Nanobody substitutions at the interface with mug51

The starting design is a 124-residue nanobody modelled against the serine/threonine-protein kinase mug51. Its CDR3 loop lies across target helices and loops, with CDR1 and CDR2 alongside.

Target sequence: MPALLKINKKKNGQTKIDRLFSKRRKTSLAIEKNHSKASMCTGQSPLNIISYNVPPLIVLRNKTIRNSIEVLVEEMFRDIQMRQQTNVLVAQCPRMIVETQLIGLFQSNYTSVAEELEQSIRTGDIRRLYLNRSDKFCGESCLILRPEFDKLFTYYLCKFKDQEHIYTLIFKLHKLLIENPLPSYTSEELKFNWEERRLLISMGFLILAGTDSYGISLPNLGIFTHILRNSRNDLSNYLKKRPYREVIESSLYNRNVSVACKKKNEAFFGWKFRLCDAIGAGLVDSFMTTCGRAFRLTKKGLEMKF

Starting binder: EVQLVESGGGLVQPGGSLTLSCAASGFLFRYYMMAWYRQAPGKKRELVAGIYYQGDTVYMDSVKGRFTISRDNAKNSVYLQMNSLRAEDTAVYYCATDLHGKIDTWYEGWFDLWGQGTLVTVSS

A model of the two together, with the target as the first chain:
Amino acid sequence: MPALLKINKKKNGQTKIDRLFSKRRKTSLAIEKNHSKASMCTGQSPLNIISYNVPPLIVLRNKTIRNSIEVLVEEMFRDIQMRQQTNVLVAQCPRMIVETQLIGLFQSNYTSVAEELEQSIRTGDIRRLYLNRSDKFCGESCLILRPEFDKLFTYYLCKFKDQEHIYTLIFKLHKLLIENPLPSYTSEELKFNWEERRLLISMGFLILAGTDSYGISLPNLGIFTHILRNSRNDLSNYLKKRPYREVIESSLYNRNVSVACKKKNEAFFGWKFRLCDAIGAGLVDSFMTTCGRAFRLTKKGLEMKF
Amino acid sequence: EVQLVESGGGLVQPGGSLTLSCAASGFLFRYYMMAWYRQAPGKKRELVAGIYYQGDTVYMDSVKGRFTISRDNAKNSVYLQMNSLRAEDTAVYYCATDLHGKIDTWYEGWFDLWGQGTLVTVSS
């Protein structure tokens, strides 16, 4: 993340674009089949509608979920940087993805991806982090690769270098998470006393995910939550005003170009990335038409508030 | 110069009202969470109210319904409207933010930019 971590007081840039999701989990979309049909996703037939299982193009080149996440993060942040080099929110955003992007990217294939993802979490190559626990993002999580995760802990440790008690607590937490990587932890697995766990919760490192179940979070995820909330609200509000609450994908790309700078300091990832999230979060359904891929707001997407 | 400057403190009778202001300079204010903390003599500093960059707010329980935090991004300022003041509200009030990162928690240890404080005294 070298370029995105440059601290500066640059003017806000305009960001826009793209991709959608369903929250969490395996999606049982009727994407049944093989990559040979995915390779036909650019083909368009005026008389036939073809159902595609089409993940974003660059991610298809990767053999592992870890490498797929790396490419997705790299492309998503490169796209924003190339378009809006001065948006402070983007420059400070941790390099990660939301899990609903993977669900929307892989759709019916997510079940096998989810198994590989869980294995990578248990080896420590990927870390699942929990976002805002509000009803709007209930159960939402994001995925960060080990190098970025470790880099963030270096920052936290440096910030408390002169406060030995806090430094030691953060150091012990980081070491535990590396040496015993689990998707979530019980109080016994954490090896901290109650007072230490309360402090870690107040600092933003732990979230109670259920009875005696702790999820891992980080204190600087709010920027990502803000970007995600803006993306979902913008799409939902736009689709509510459309006939049948539908839109052709290409029209979304034109909307970004034609609406040059409504709020220059709003951060939006590109449409491909926003659409992955919305599909994976169950906010839109996708389908093919003679004019290309289209999206329709679901009941969940219609009733959602952020 | 990067700084926060509080104002508006003073002496007020119980039940009275006071508005504190915090003027920010030297950074892009609208992208930062802002907090009001207070410290009574001999006590630990405690969060009073906070406001996220998107406008959502949090309050400590004892001030809910009496205090209101707000921000004006055009004036680079955050405000604390204090109504129905009580003697236990007597403290030095500070505004604060995390200048180097966008945090989403209110643990005071994350905040690295603090104002000098403004004294609020509530007495009859």

Numbering is sequential along each chain. Binder Y107 and W110 rest on a hydrophobic patch around target F160 and M203, binder D104 pairs with the backbone of target P219, and binder D98 and D112 form salt bridges with target K159. All structures, and all gains or losses in binding, are computed rather than measured. Each trial is compared with the reference, the best design so far.

Problem: Binder G101 in CDR3 only grazes target Y155. Could G101K weaken the interaction?

Solution: Yes, it is predicted to weaken it greatly, so the start remains the reference. No reliable pose emerges. The loop may need glycine's small size or flexibility.

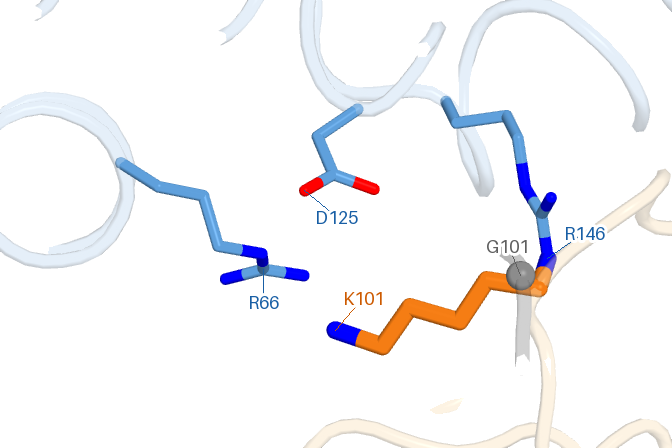
G101K near target R66, D125 and R146, with the old binder overlaid on the new pose, the old residue gray, the new orange and target residues blue. The close-ups each come from a single predicted structure, whose polar contacts are dashed; the text goes by what most predictions agree on, which may be fewer bonds.

Problem: Binder Q54 in CDR2 brushes target H226 and R229. In what direction, if any, would Q54I move binding?

Solution: Predicted binding stays about level, and Q54 remains. Isoleucine packs against both residues, but extra nonpolar contact here apparently adds little.

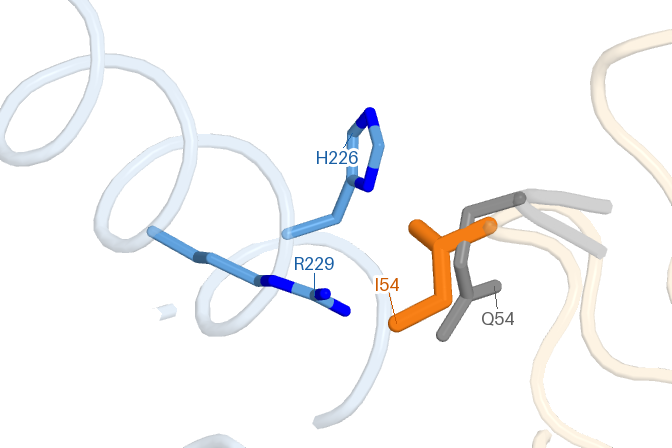
Q54I beside target H226 and R229.

Problem: Binder Y107 in CDR3 lies against target F160, L199 and M203. How would Y107M affect recognition of the target?

Solution: Predicted recognition suffers badly, and Y107 stays. The binder cannot be placed with confidence. A flexible methionine probably cannot replace the broad ring on this patch.

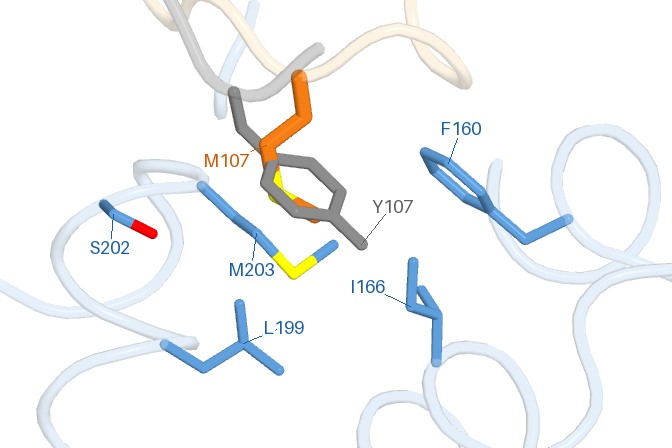
Y107M with target F160, I166, L199, S202 and M203.

Problem: Binder Q54 still skims target H226 and R229. With Q54E, would the complex be more or less stable?

Solution: It is predicted to be more stable, and Q54E joins the reference. Glutamate forms a salt bridge with target R133 and rests against R229, while binder Y52 and D56 also engage R133. Since isoleucine made little difference, negative charge in this basic region is the likely benefit.

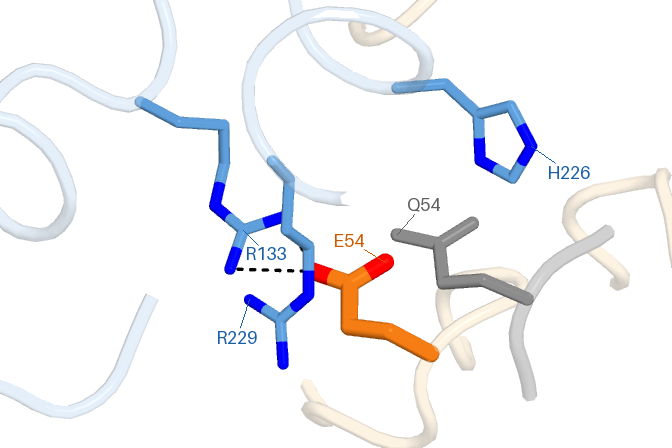
Q54E with target R133, H226 and R229.

Problem: Binder G101 lightly touches target Y155 and N220, while binder Y107 covers target F160, L199 and M203. Does combining G101Y and Y107L reduce affinity?

Solution: Yes, predicted affinity falls sharply, and neither is kept. There is no dependable pose. Either substitution could be responsible, as both positions proved sensitive earlier.

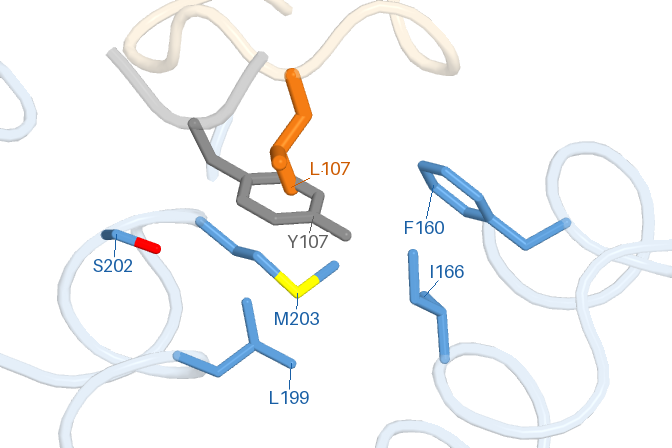
Y107L with target F160, I166, L199, S202 and M203.

Problem: Binder L28 in CDR1 has no lasting target contact. Binder D104 in CDR3 hydrogen-bonds to target N132 and the backbones of P219 and G222. Could L28W with D104W weaken the interaction?

Solution: Unlikely; it is expected to stay similar, so the reference stands. The pose shifts, and W28 remains unengaged. W104 keeps the backbone bond to target P219 and leans on G222, I223 and H226, but binder E54 loses its salt bridge. Gains and losses may cancel.

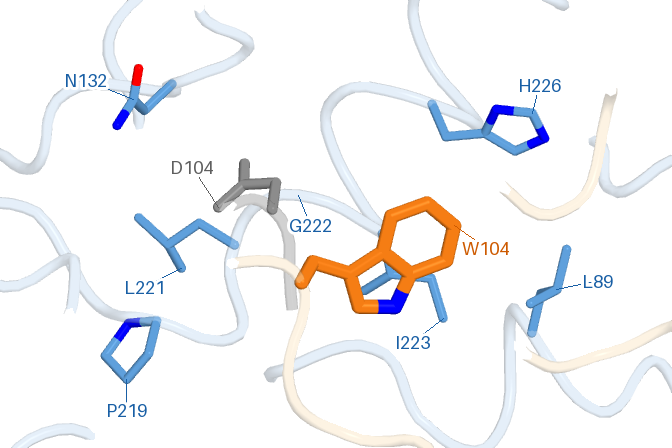
D104W among target N132, P219, G222, I223 and H226.

Problem: Binder L28 has no steady partner, and binder K102 in CDR3 touches target L89, Q92 and I223. Which way, if any, would L28E with K102F move binding?

Solution: Predicted binding moves upward, and both enter the reference. F102 keeps those contacts and adds target V88, while E28 makes no stable contact. A ring plausibly suits this largely nonpolar surface better than lysine, though neither substitution is tested alone.

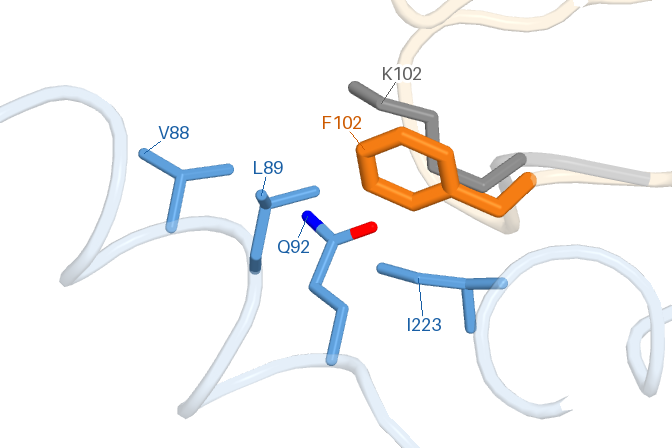
K102F with target V88, L89, Q92 and I223.

Problem: Binder W106 in CDR3 scarcely meets target S202. What would W106R do to recognition?

Solution: Recognition suffers severely in the prediction, so W106 stays. Arginine hydrogen-bonds to target S134, but the pose shifts and CDR2 loses contacts with target R133 and K136. Tryptophan may support the loop arrangement despite touching little.

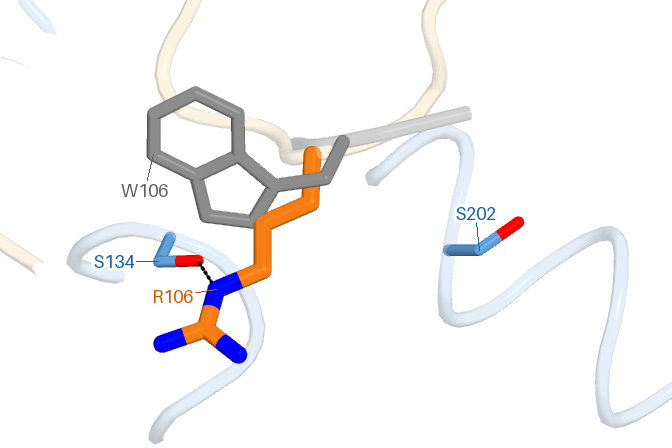
W106R with target S134 and S202.

Problem: Binder I103 in CDR3 rests on target P219. Would I103N make the complex more or less stable?

Solution: The modelled complex is less stable, and I103 stays. Asparagine still touches P219, but binder D98 loses its bridge to target K159, and binder D104 its bond to target G222. Losing isoleucine's branching near the backbone may unsettle the loop.

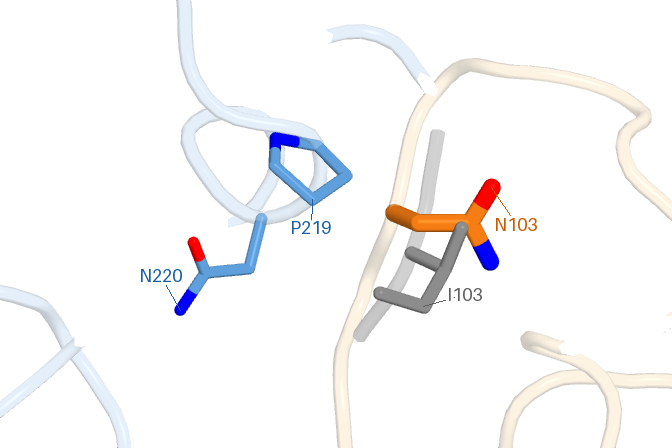
I103N beside target P219 and N220.

Problem: At that same contact with target P219, does binder I103S reduce affinity?

Solution: Yes, computed affinity decreases, and the reference holds. Serine hydrogen-bonds to the P219 backbone, yet binder D98 again loses its salt bridge. The new bond alone seems insufficient.

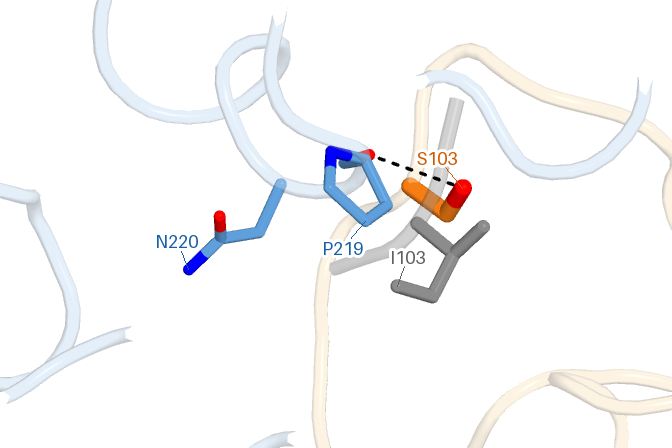
I103S beside target P219 and N220.

Problem: Binder I103 still sits against target P219. Could I103T weaken the interaction?

Solution: Unlikely; it is predicted to strengthen it, and I103T is carried forward. Threonine bonds to the P219 backbone as serine does, but the salt bridge of binder D98 survives. It probably succeeds by combining a hydroxyl with isoleucine-like branching.

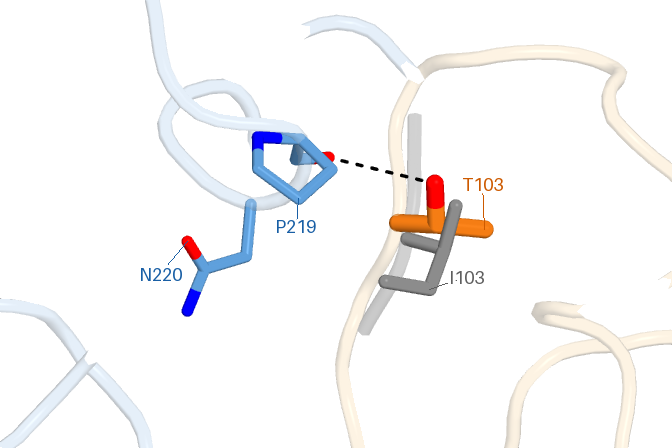
I103T beside target P219 and N220.

Problem: Binder Y53 in CDR2 lies against target G222 and H226, hydrogen-bonding to the G222 backbone. In what direction, if any, would Y53T move binding?

Solution: Predicted binding hardly moves, and Y53 is retained. Threonine hydrogen-bonds to target H226 and R229, perhaps offsetting the lost contacts with G222.

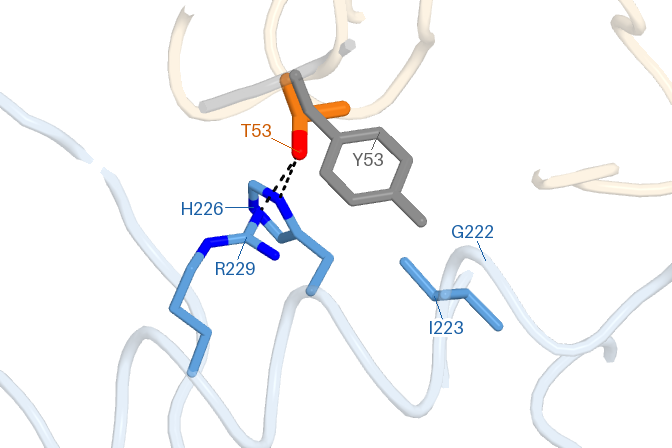
Y53T with target G222, I223, H226 and R229.

Problem: Binder T103 hydrogen-bonds to the backbone of target P219. How would T103Y affect recognition?

Solution: Predicted recognition suffers greatly, so T103 stays. Tyrosine contacts target P219 and N220 without that bond, and binder D112 loses its bridge to target K159. The ring is probably too bulky here.

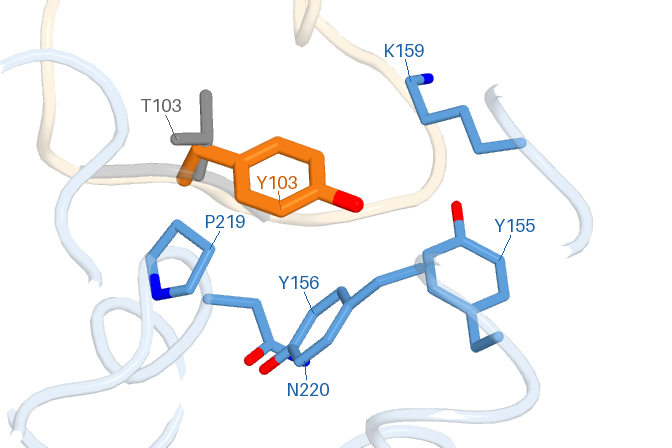
T103Y with target Y155, Y156, K159, P219 and N220.

Problem: Binder Y52 in CDR2 leans on target R133. With Y52D, would the complex be more or less stable?

Solution: It is expected to be less stable, and Y52 remains. Aspartate pairs with target K136, but binder E54 and D56 both lose their bridges to target R133. The tyrosine may hold that arginine in place for them.

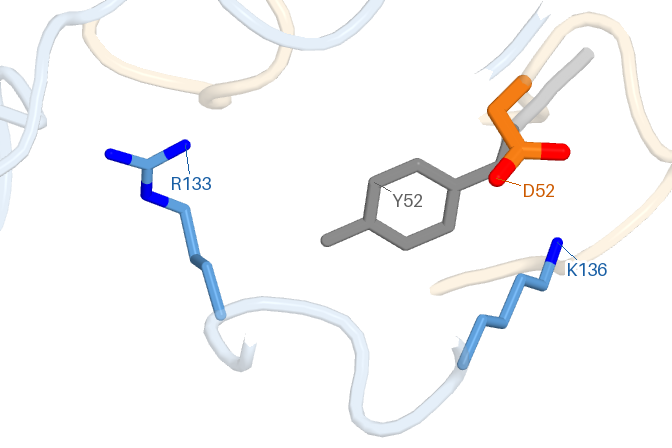
Y52D with target R133 and K136.

The best design of the series carries L28E, Q54E, K102F and I103T. Its predicted binding is far better than the start's, and its interface is modelled with confidence.

Final binder: EVQLVESGGGLVQPGGSLTLSCAASGFEFRYYMMAWYRQAPGKKRELVAGIYYEGDTVYMDSVKGRFTISRDNAKNSVYLQMNSLRAEDTAVYYCATDLHGFTDTWYEGWFDLWGQGTLVTVSS

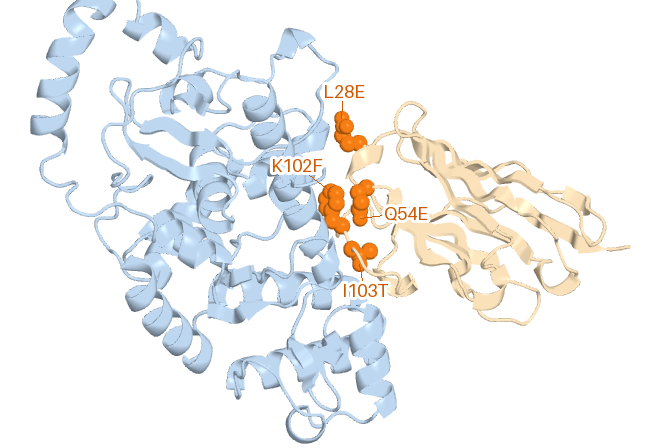
The final complex, with the target pale blue, the binder pale orange and side chains that differ from the start as orange spheres.

The predictions favor a binder with aromatic Y107 and W110 on the target's F160 and M203 patch, and acidic D98 and D112 at target K159, although of these only Y107 was varied. They favor a compact, branched hydroxyl side chain at binder 103 facing target P219, and acids at binder 54 and 56 with Y52 around target R133. Phenylalanine at binder 102 appears to suit target V88, L89 and I223, though it was tested only alongside L28E. Binder positions 53 and 104 seem more tolerant. The predictions argue against enlarging binder G101, replacing the rings at 52, 106 or 107, or putting asparagine, serine or tyrosine at 103.